Changing an antibody Fv against a YlxR domain-containing protein

The target is a YlxR domain-containing protein from Eubacteriales: MAEKRVPLRMCCVCRRYFPKNELFRVVKTPDGKIFLDDERGKTNGRGAYICKSEQCVAKCAKYKILNRQLGETDEEVYAELKDKI

The starting Fv, numbered sequentially along each chain, is: VH: EVQLVESGGGLVQPGGSLRLSCAASGFTVSEYVIHWVRQAPGKGLEWVASILLEYDDISYADSVKGRFTISADTSKNTAYLQMNSLRAEDTAVYYCARSQLFLDEKEDTYYEVIAYWGQGTLVTVSS VL: DIQMTQSPSSLSASVGDRVTITCRASQSISNFLAWYQQKPGKAPKLLIYSASSLQSGVPSRFSGSRSGTDFTLTISSLQPEDFATYYCQQMLTPPWTFGQGTKVEIK

Structure prediction before any mutation:
Amino acid sequence: MAEKRVPLRMCCVCRRYFPKNELFRVVKTPDGKIFLDDERGKTNGRGAYICKSEQCVAKCAKYKILNRQLGETDEEVYAELKDKI
Amino acid sequence: EVQLVESGGGLVQPGGSLRLSCAASGFTVSEYVIHWVRQAPGKGLEWVASILLEYDDISYADSVKGRFTISADTSKNTAYLQMNSLRAEDTAVYYCARSQLFLDEKEDTYYEVIAYWGQGTLVTVSS
Amino acid sequence: DIQMTQSPSSLSASVGDRVTITCRASQSISNFLAWYQQKPGKAPKLLIYSASSLQSGVPSRFSGSRSGTDFTLTISSLQPEDFATYYCQQMLTPPWTFGQGTKVEIK
């Protein structure tokens, strides 16, 4: 009987792979909205994943990595990531 | 067109030093992971070091830690490998290579793989 | 560290043969495996990434597959330009280890 595994995703900051549930997901929807996804991580759109760690969240904000990955990203998104650590 | 051109290889005595250069064109060197991968004569491929300059991410194989230093200079669009305390077992062709990220839309993630390679520069460490 | 064990170390084949090369990872690496072709005096060339995805410009006679920690590169009908050494590489976690290589020679 095969054991169900949580899918791996690349953290866009450290570029290592983690179970999806150990990452924040920031989503860009088809209409261009960019926001922090909910805990299910299934909002339709392209995702960028960040480790739930102080180091990766800080580095993400420092280098504006979400802007590079998804496009212009409001500072409120980066602030929300910091608040949720 | 993505190109990587290595230079700086040559004959060096054990204990000596050598600096390899990897001139990049068609992309900005700081924005991608740059690797050095070596191949001893008649042997397989061995990863040596990697840098993503933009995020200050550097890593080394255990066999070269403390002796080799990878770096990059964005103004010259060039990566470097400073090799110190060279040993006979460091004799190899040294390739400079660049990663590529491939989007897997189905899995909503990326795969990073070494996709672009230079032609290599030979380093010979011999008395 | 993750070891990658290739088999066979060499093989002889004729043009038109179906060739299979196997790579085994010492632990699970999911699909984070690449295949490279290297001809004498030349740099490696990426063939396959993510275990089974074909790099742009690579002929469709090349394919890759995975069963657990065993990965297979298949050349469905060997061509003269396919005589080379083939390497697998894991890309899950550093150090970015390669297999020892499989030399494909003309019979």

Every structure and every judgment of binding below comes from computation, not from experiment.

1. The first mutant puts aspartate in place of heavy-chain Tyr55, asparagine in place of heavy-chain Tyr110 and glutamate in place of light-chain Pro94. Tyr55, in CDR-H2, lies against target Tyr63 and Ile65 and hydrogen-bonds through its backbone to target Lys59. Tyr110, in CDR-H3, contacts target Met10 and makes a backbone bond to target Tyr17, while Pro94, in CDR-L3, rests on target Arg16. Predicted affinity is far lower, so the starting design remains the incumbent, the best so far. No reliable pose emerges. Replacing three packing residues with polar ones probably costs too much, though their shares cannot be separated.

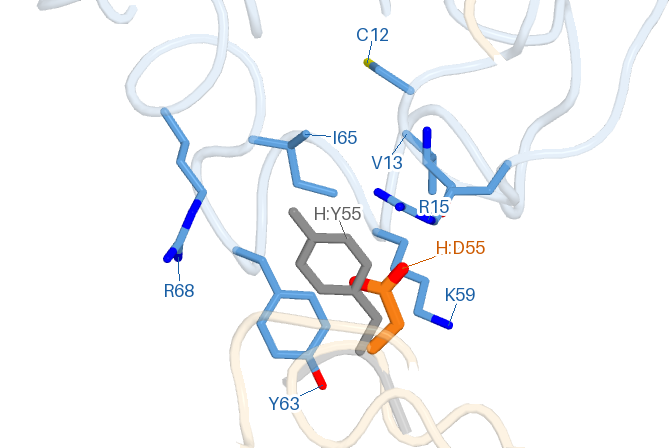
Aspartate in place of heavy-chain Tyr55, laid onto the earlier pose near target Lys59, Tyr63 and Ile65, with the old side chain gray, the new one orange and target residues blue. Here and below, any dashes link polar atoms that lie close in one sampled model; only those that persist from model to model count as bonds in the text.

2. Leucine goes in place of heavy-chain Asp57, a CDR-H2 residue that forms a salt bridge with target Lys59. Predicted affinity rises, and this mutant becomes the incumbent. Leu57 packs against Cys14 in a target loop. The Lys59 bridge is gone, as are a few contacts elsewhere, including the bridge from heavy-chain Glu112 to target Arg15. Covering a nonpolar patch is apparently worth more here than an ion pair that must compete with water.

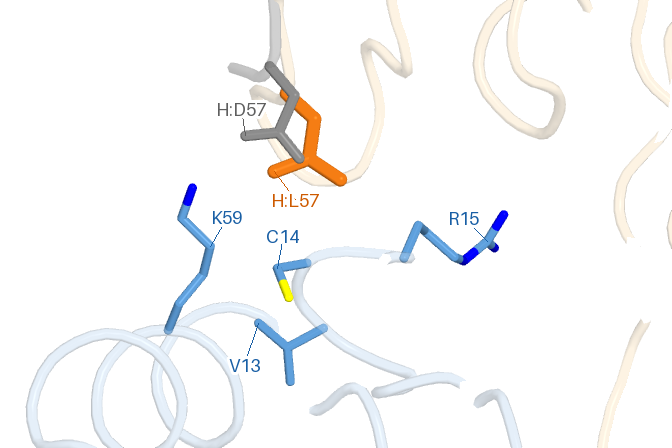
Leucine in place of heavy-chain Asp57, with target Val13, Cys14, Arg15 and Lys59.

3. The heavy chain takes valine in place of Leu57, tyrosine in place of Leu101 and isoleucine in place of Tyr111. Leu57 contacts target Cys14; in CDR-H3, Leu101 contacts target Met10 and Tyr111 only grazes target Tyr17. The mutant has lower predicted affinity and is set aside. Tyr101 keeps Met10 and adds packing and a hydrogen bond with target Arg15, and Ile111 stays peripheral. Val57 hardly reaches Cys14, so its shorter side chain may be the cost, although it is not tested alone.

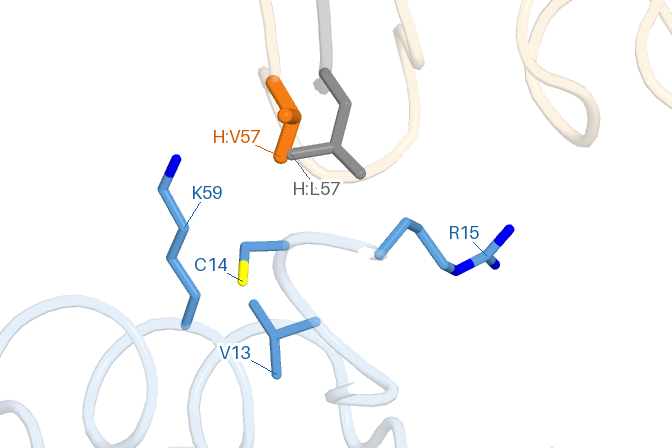
Valine in place of heavy-chain Leu57, with target Val13, Cys14, Arg15 and Lys59.

4. Arginine in place of heavy-chain Leu103 is combined with tyrosines in place of light-chain Phe32 and Thr93. Phe32, in CDR-L1, packs against target Tyr17, whereas Leu103 and Thr93 merely brush target Arg46 and Arg16, respectively. Predicted affinity is about the same, and the incumbent stays. Tyr32 keeps the Tyr17 contact and Tyr93 makes little. Arg103 lies against Arg46, bringing like charges together, which may offset a new salt bridge from heavy-chain Glu105 to that same arginine.

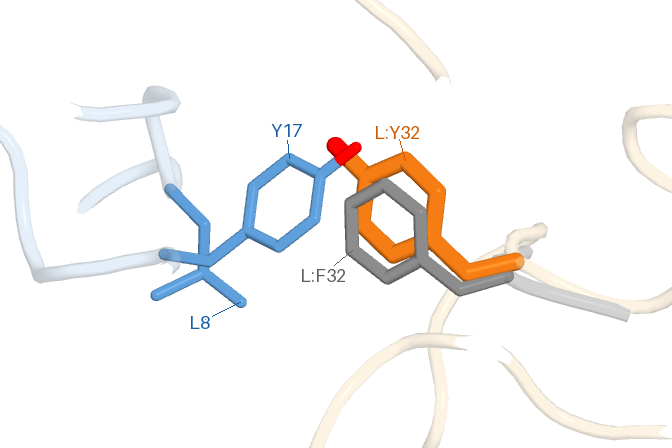
Tyrosine in place of light-chain Phe32, with target Leu8 and Tyr17.

5. Serine is tried in place of heavy-chain Thr109, which sits in CDR-H3 against target Arg9 and hydrogen-bonds to the backbone of target Met10. With predicted affinity essentially unchanged, the mutant is not kept. Ser109 retains the packing but not the bond. Several neighboring contacts drop away, while heavy-chain Asp108 gains a backbone bond to Arg9, which perhaps compensates.

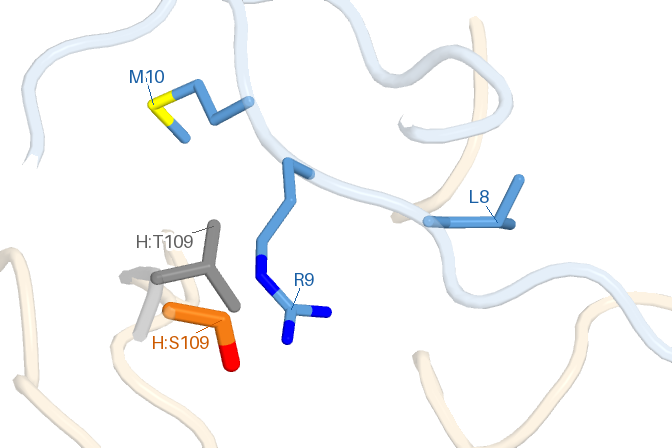
Serine in place of heavy-chain Thr109, with target Leu8, Arg9 and Met10.

6. This mutant has histidine in place of heavy-chain Leu101, threonine in place of heavy-chain Asp108 and methionine in place of heavy-chain Tyr111. Leu101 contacts target Met10, and Tyr111 skims target Tyr17. Asp108 forms salt bridges with target Arg25 and Arg46 and hydrogen bonds with target Tyr49 and the Gly47 backbone. Predicted affinity falls sharply, and the incumbent holds. His101 and Met111 behave much like their predecessors, but Thr108 loses the whole network. The likeliest cause is the removal of a carboxylate from a site lined with positive charges and hydrogen-bond donors.

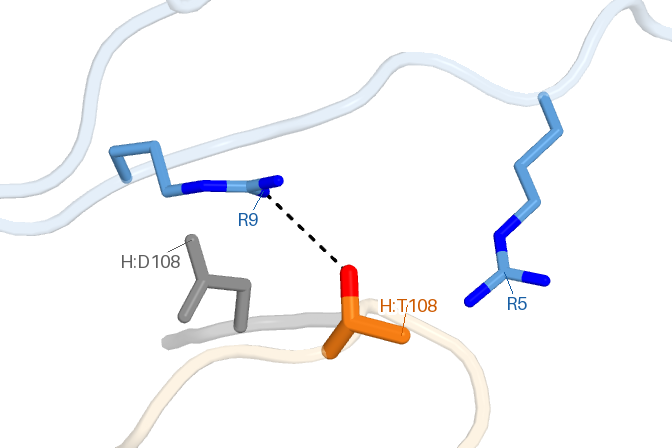
Threonine in place of heavy-chain Asp108, with the old binder laid onto the new pose near target Arg5 and Arg9.

7. The heavy chain receives tryptophan in place of Leu52, leucine in place of Tyr55 and aspartate in place of Thr109. Leu52, in CDR-H2, rests on target Arg15, Tyr55 contacts target Lys59 and Ile65, and Thr109 meets target Arg9 and Met10. The result is a much lower predicted affinity, and none of the changes is kept. All three new residues preserve the old contacts, and Leu55 adds target Val13 and Tyr63. Heavy-chain Glu112 loses its backbone bond to target Tyr17 but regains its bridge to Arg15, so the contacts do not explain so large a drop.

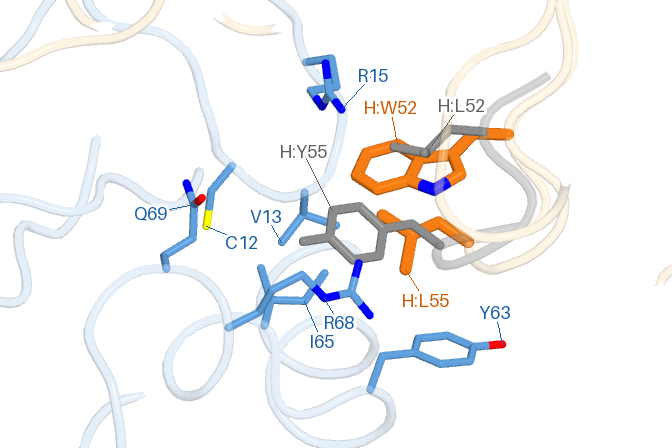
Leucine in place of heavy-chain Tyr55 and tryptophan in place of heavy-chain Leu52, with target residues including Val13, Arg15, Tyr63 and Ile65.

8. Isoleucine stands in place of heavy-chain Leu57, which contacts target Cys14, and glutamine in place of heavy-chain Asp108, which binds target Arg25, Arg46, Gly47 and Tyr49. Predicted affinity is lower, leaving the incumbent in place. Ile57 still packs against Cys14, but Gln108 makes only a backbone bond to target Arg9. The loss probably lies at 108, since a neutral amide cannot form salt bridges.

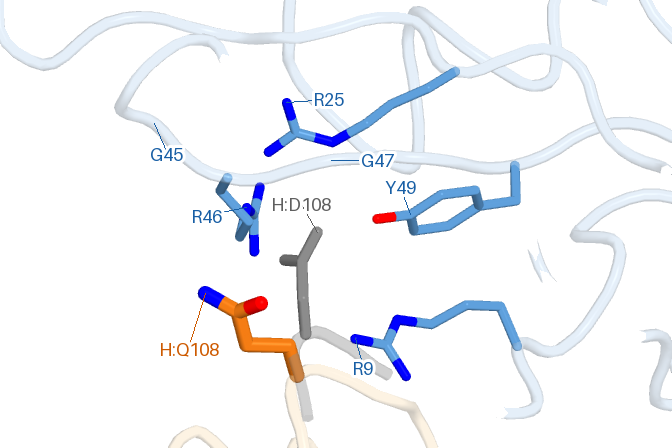
Glutamine in place of heavy-chain Asp108, with target residues including Arg9, Arg25, Arg46 and Tyr49.

9. Aspartate in place of heavy-chain Glu54 accompanies threonine in place of light-chain Met91. Glu54, in CDR-H2, pairs with Arg68 on a target helix, and Met91, in CDR-L3, has slight contact with target Tyr17. This pair gives higher predicted affinity, and both changes enter the incumbent. Asp54 keeps the salt bridge, and Thr91 remains marginal. Heavy-chain Tyr55 now packs against Arg68, and heavy-chain Glu112 recovers its bridge to target Arg15. The shorter acid may seat the loop more snugly, but either change could be responsible.

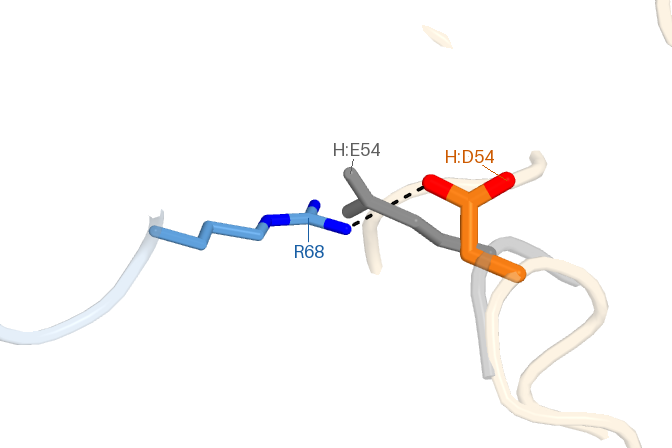
Aspartate in place of heavy-chain Glu54, with target Arg68.

10. Serine again goes in place of heavy-chain Thr109, which still contacts target Arg9 and bonds to the target Met10 backbone. Predicted affinity scarcely moves, and threonine stays. As before, the Met10 bond disappears while heavy-chain Asp108 gains a backbone bond to Arg9. The same result in two backgrounds suggests that threonine's extra methyl group matters little.

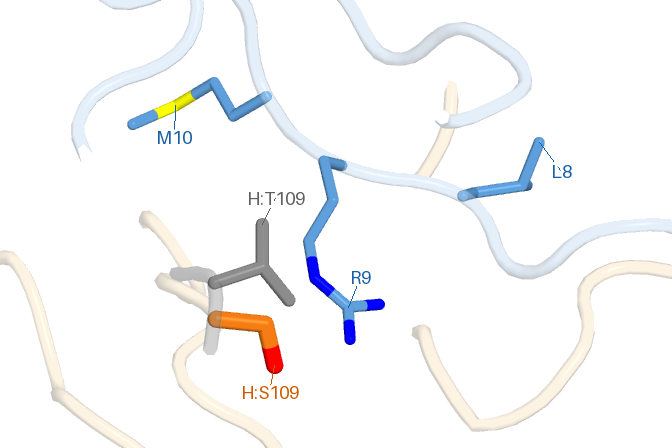
Serine in place of heavy-chain Thr109 in the newer incumbent, with target Leu8, Arg9 and Met10.

11. The sole change is tyrosine in place of heavy-chain Leu103, which now packs against target Arg46. Predicted affinity stays level, so the incumbent is retained. Tyr103 packs against the same arginine, which gains a hydrogen bond from heavy-chain Tyr110 and loses its salt bridge to heavy-chain Asp108. The exchanges seem to cancel.

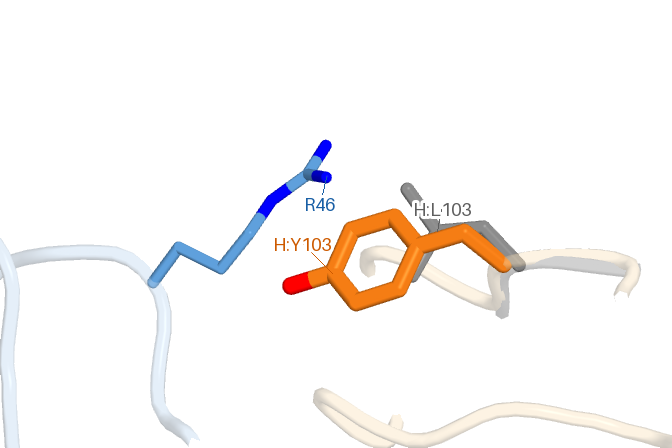
Tyrosine in place of heavy-chain Leu103, with target Arg46.

12. Tyrosine in place of heavy-chain Leu103 returns, with threonine in place of heavy-chain Tyr110 and leucine in place of light-chain Phe32. Leu103 contacts target Arg46, Tyr110 engages target Met10 and Tyr17, and Phe32 covers target Leu8 and Tyr17. Predicted affinity is higher, and all three changes are carried forward. The new residues keep those contacts except the one with Leu8. Heavy-chain Asp108 and Thr109 gain hydrogen bonds to target Arg9, although heavy-chain Glu107 loses its salt bridge there. Because Tyr103 alone makes no clear difference, the gain probably needs one or both of the smaller side chains, which may let CDR-H3 settle against the target strand.

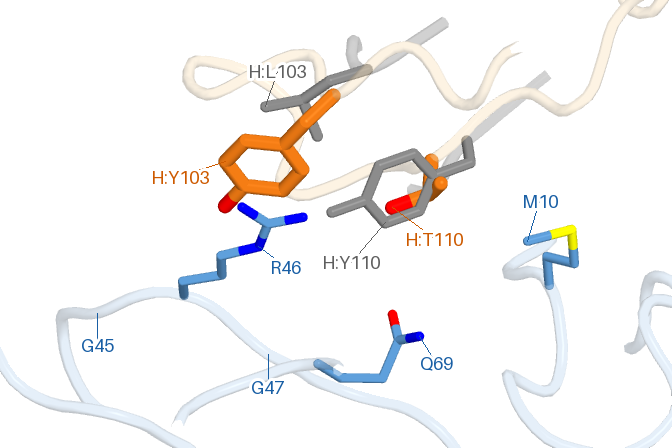
Threonine in place of heavy-chain Tyr110 and tyrosine in place of heavy-chain Leu103, with target residues including Met10, Arg46 and Gln69.

13. The light chain takes isoleucine in place of Ser30, in CDR-L1, and serine in place of Thr91. The old residues only brush target Leu8 and Tyr17, respectively. Predicted affinity drops steeply, and the mutant is discarded. Neither new residue makes a lasting contact, and two heavy-chain hydrogen bonds vanish, from Thr109 to target Arg9 and from Glu112 to target Tyr17. The direct contacts are too slight to explain this; an indirect effect on CDR-H3 is possible.

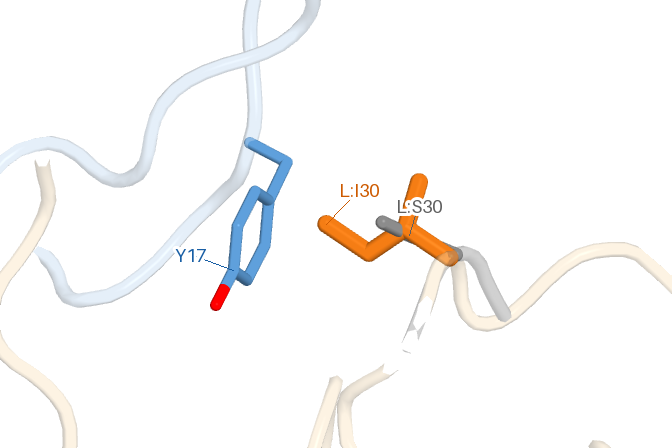
Isoleucine in place of light-chain Ser30, with the old binder laid onto the new pose near target Tyr17.

14. Leucine in place of heavy-chain Tyr55 joins asparagine in place of heavy-chain Asp108 and leucine in place of light-chain Thr91. Tyr55 contacts target Lys59, Ile65 and Arg68, Asp108 binds target Arg9, Arg25, Gly47 and Tyr49, and Thr91 grazes target Tyr17. The incumbent stays, as predicted affinity is lower. Leu55 trades Arg68 for target Val13 and Tyr63, and Leu91 remains peripheral. Asn108 keeps only the backbone bond to Arg9. Asparagine has nearly the shape of aspartate, so the collapse of that network suggests it depends on charge.

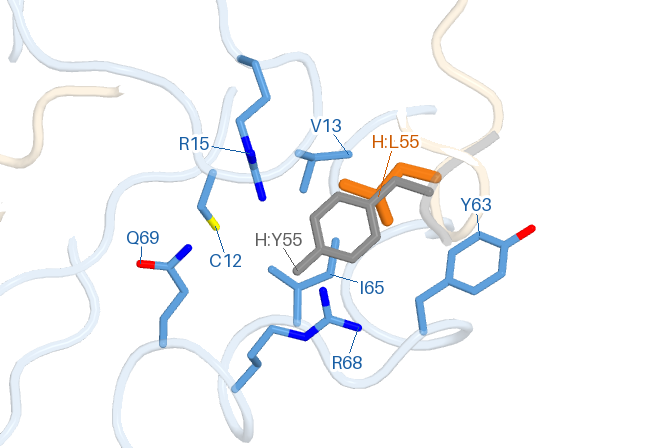
Leucine in place of heavy-chain Tyr55, with target residues including Val13, Tyr63, Ile65 and Arg68.

15. Aspartate goes in place of heavy-chain Tyr103, which lies against target Arg46, and histidine in place of heavy-chain Asp108, the partner of target Arg25, Gly47 and Tyr49. Again predicted affinity is lower, and the incumbent is unchanged. Asp103 finds no steady partner, and His108 holds only a backbone bond to target Arg9. An acid elsewhere in the loop apparently cannot substitute for one at 108, and the lost Arg46 packing may add to the cost.

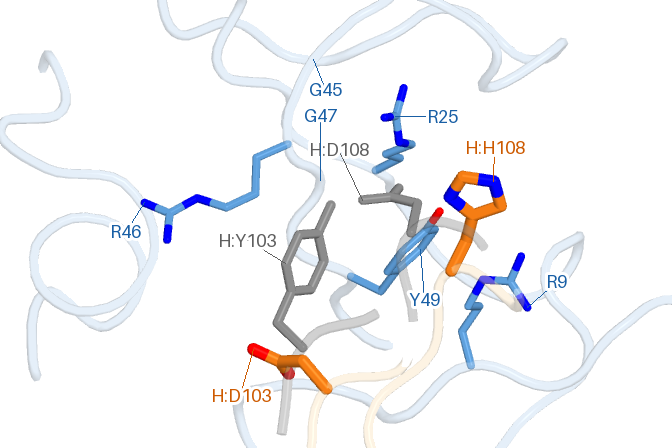
Histidine in place of heavy-chain Asp108 and aspartate in place of heavy-chain Tyr103, with target residues including Arg9, Arg25, Arg46 and Tyr49.

16. Leucine is put in place of heavy-chain Glu112, a CDR-H3 residue that packs and pairs with target Arg15 and bonds through its backbone to target Tyr17. Predicted affinity is far lower, and the change is rejected. The mutant has no dependable pose. Leucine cannot balance the arginine's charge, but the Arg15 bridge comes and goes in other designs, so the glutamate may also help hold the loop in shape.

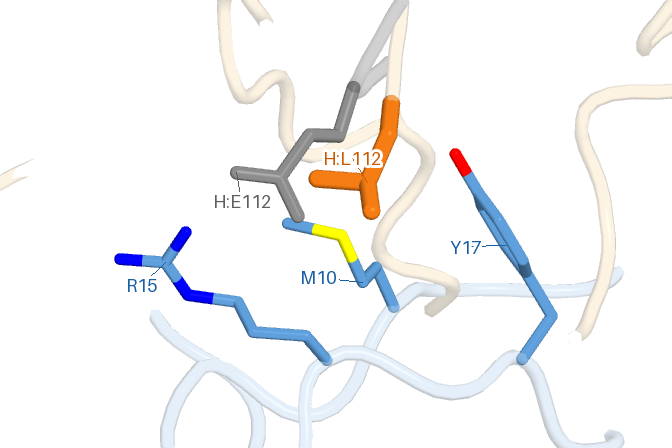
Leucine in place of heavy-chain Glu112, laid onto the earlier pose near target Met10, Arg15 and Tyr17.

17. Leucine goes in place of heavy-chain Glu31, a CDR-H1 residue in faint contact with target Arg68. A large fall in predicted affinity follows, and the incumbent stands. The pose shifts: Arg68 bonds to the Leu31 backbone and pairs with heavy-chain Glu112 instead of heavy-chain Asp54, while heavy-chain Leu52 leaves target Arg15. Glu31 may help orient the Fv through longer-range attraction to this basic surface.

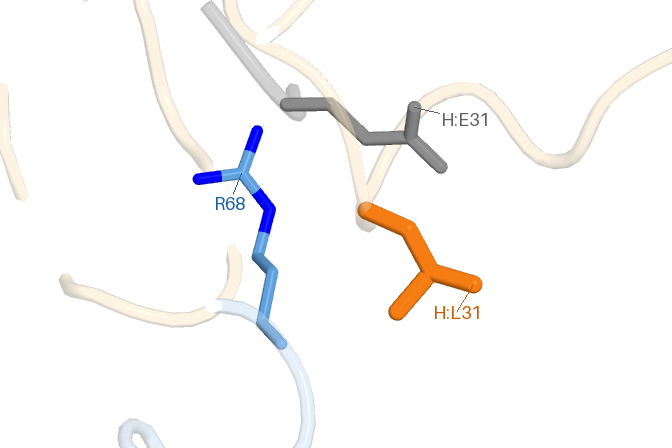
Leucine in place of heavy-chain Glu31, with target Arg68.

The best design overall is mutant 12, with far higher predicted affinity than the start and a confidently modelled interface. It has gained heavy-chain Asp54, Leu57, Tyr103 and Thr110 and light-chain Leu32 and Thr91.

Its sequence is: VH: EVQLVESGGGLVQPGGSLRLSCAASGFTVSEYVIHWVRQAPGKGLEWVASILLDYDLISYADSVKGRFTISADTSKNTAYLQMNSLRAEDTAVYYCARSQLFYDEKEDTTYEVIAYWGQGTLVTVSS VL: DIQMTQSPSSLSASVGDRVTITCRASQSISNLLAWYQQKPGKAPKLLIYSASSLQSGVPSRFSGSRSGTDFTLTISSLQPEDFATYYCQQTLTPPWTFGQGTKVEIK

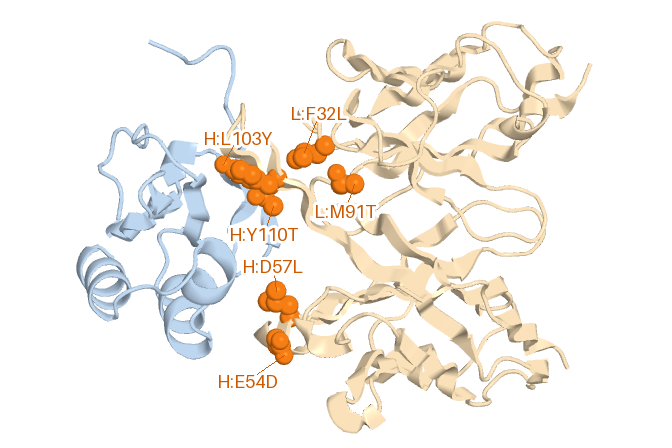
The final complex, with the target pale blue, the binder pale orange and the side chains that differ from the start as orange spheres.

Against this arginine-rich site, the predictions favor acids at particular heavy-chain positions: Glu112 by target Arg15, Asp54 by target Arg68, Glu31 nearby, and Asp108 among target Arg25, Gly47 and Tyr49. Glu31 and Glu112 are each tested alone. Asp108 is changed only in combinations, but every one has lower predicted affinity.

Packing supplies much of the rest. The predictions favor leucine over aspartate at heavy-chain 57, against target Cys14, and support keeping heavy-chain Leu52 on target Arg15, heavy-chain Tyr55 on target Ile65 and light-chain Pro94 on target Arg16. They accept threonine or serine at heavy-chain 109 and leucine or tyrosine at heavy-chain 103. Heavy-chain Thr110 and light-chain Leu32, beside target Met10 and Tyr17, show that aromatic rings are not required there.

The predictions argue against neutralizing the four acids, exchanging several packing residues for polar ones at once, or assuming that a residue with little target contact is free to change.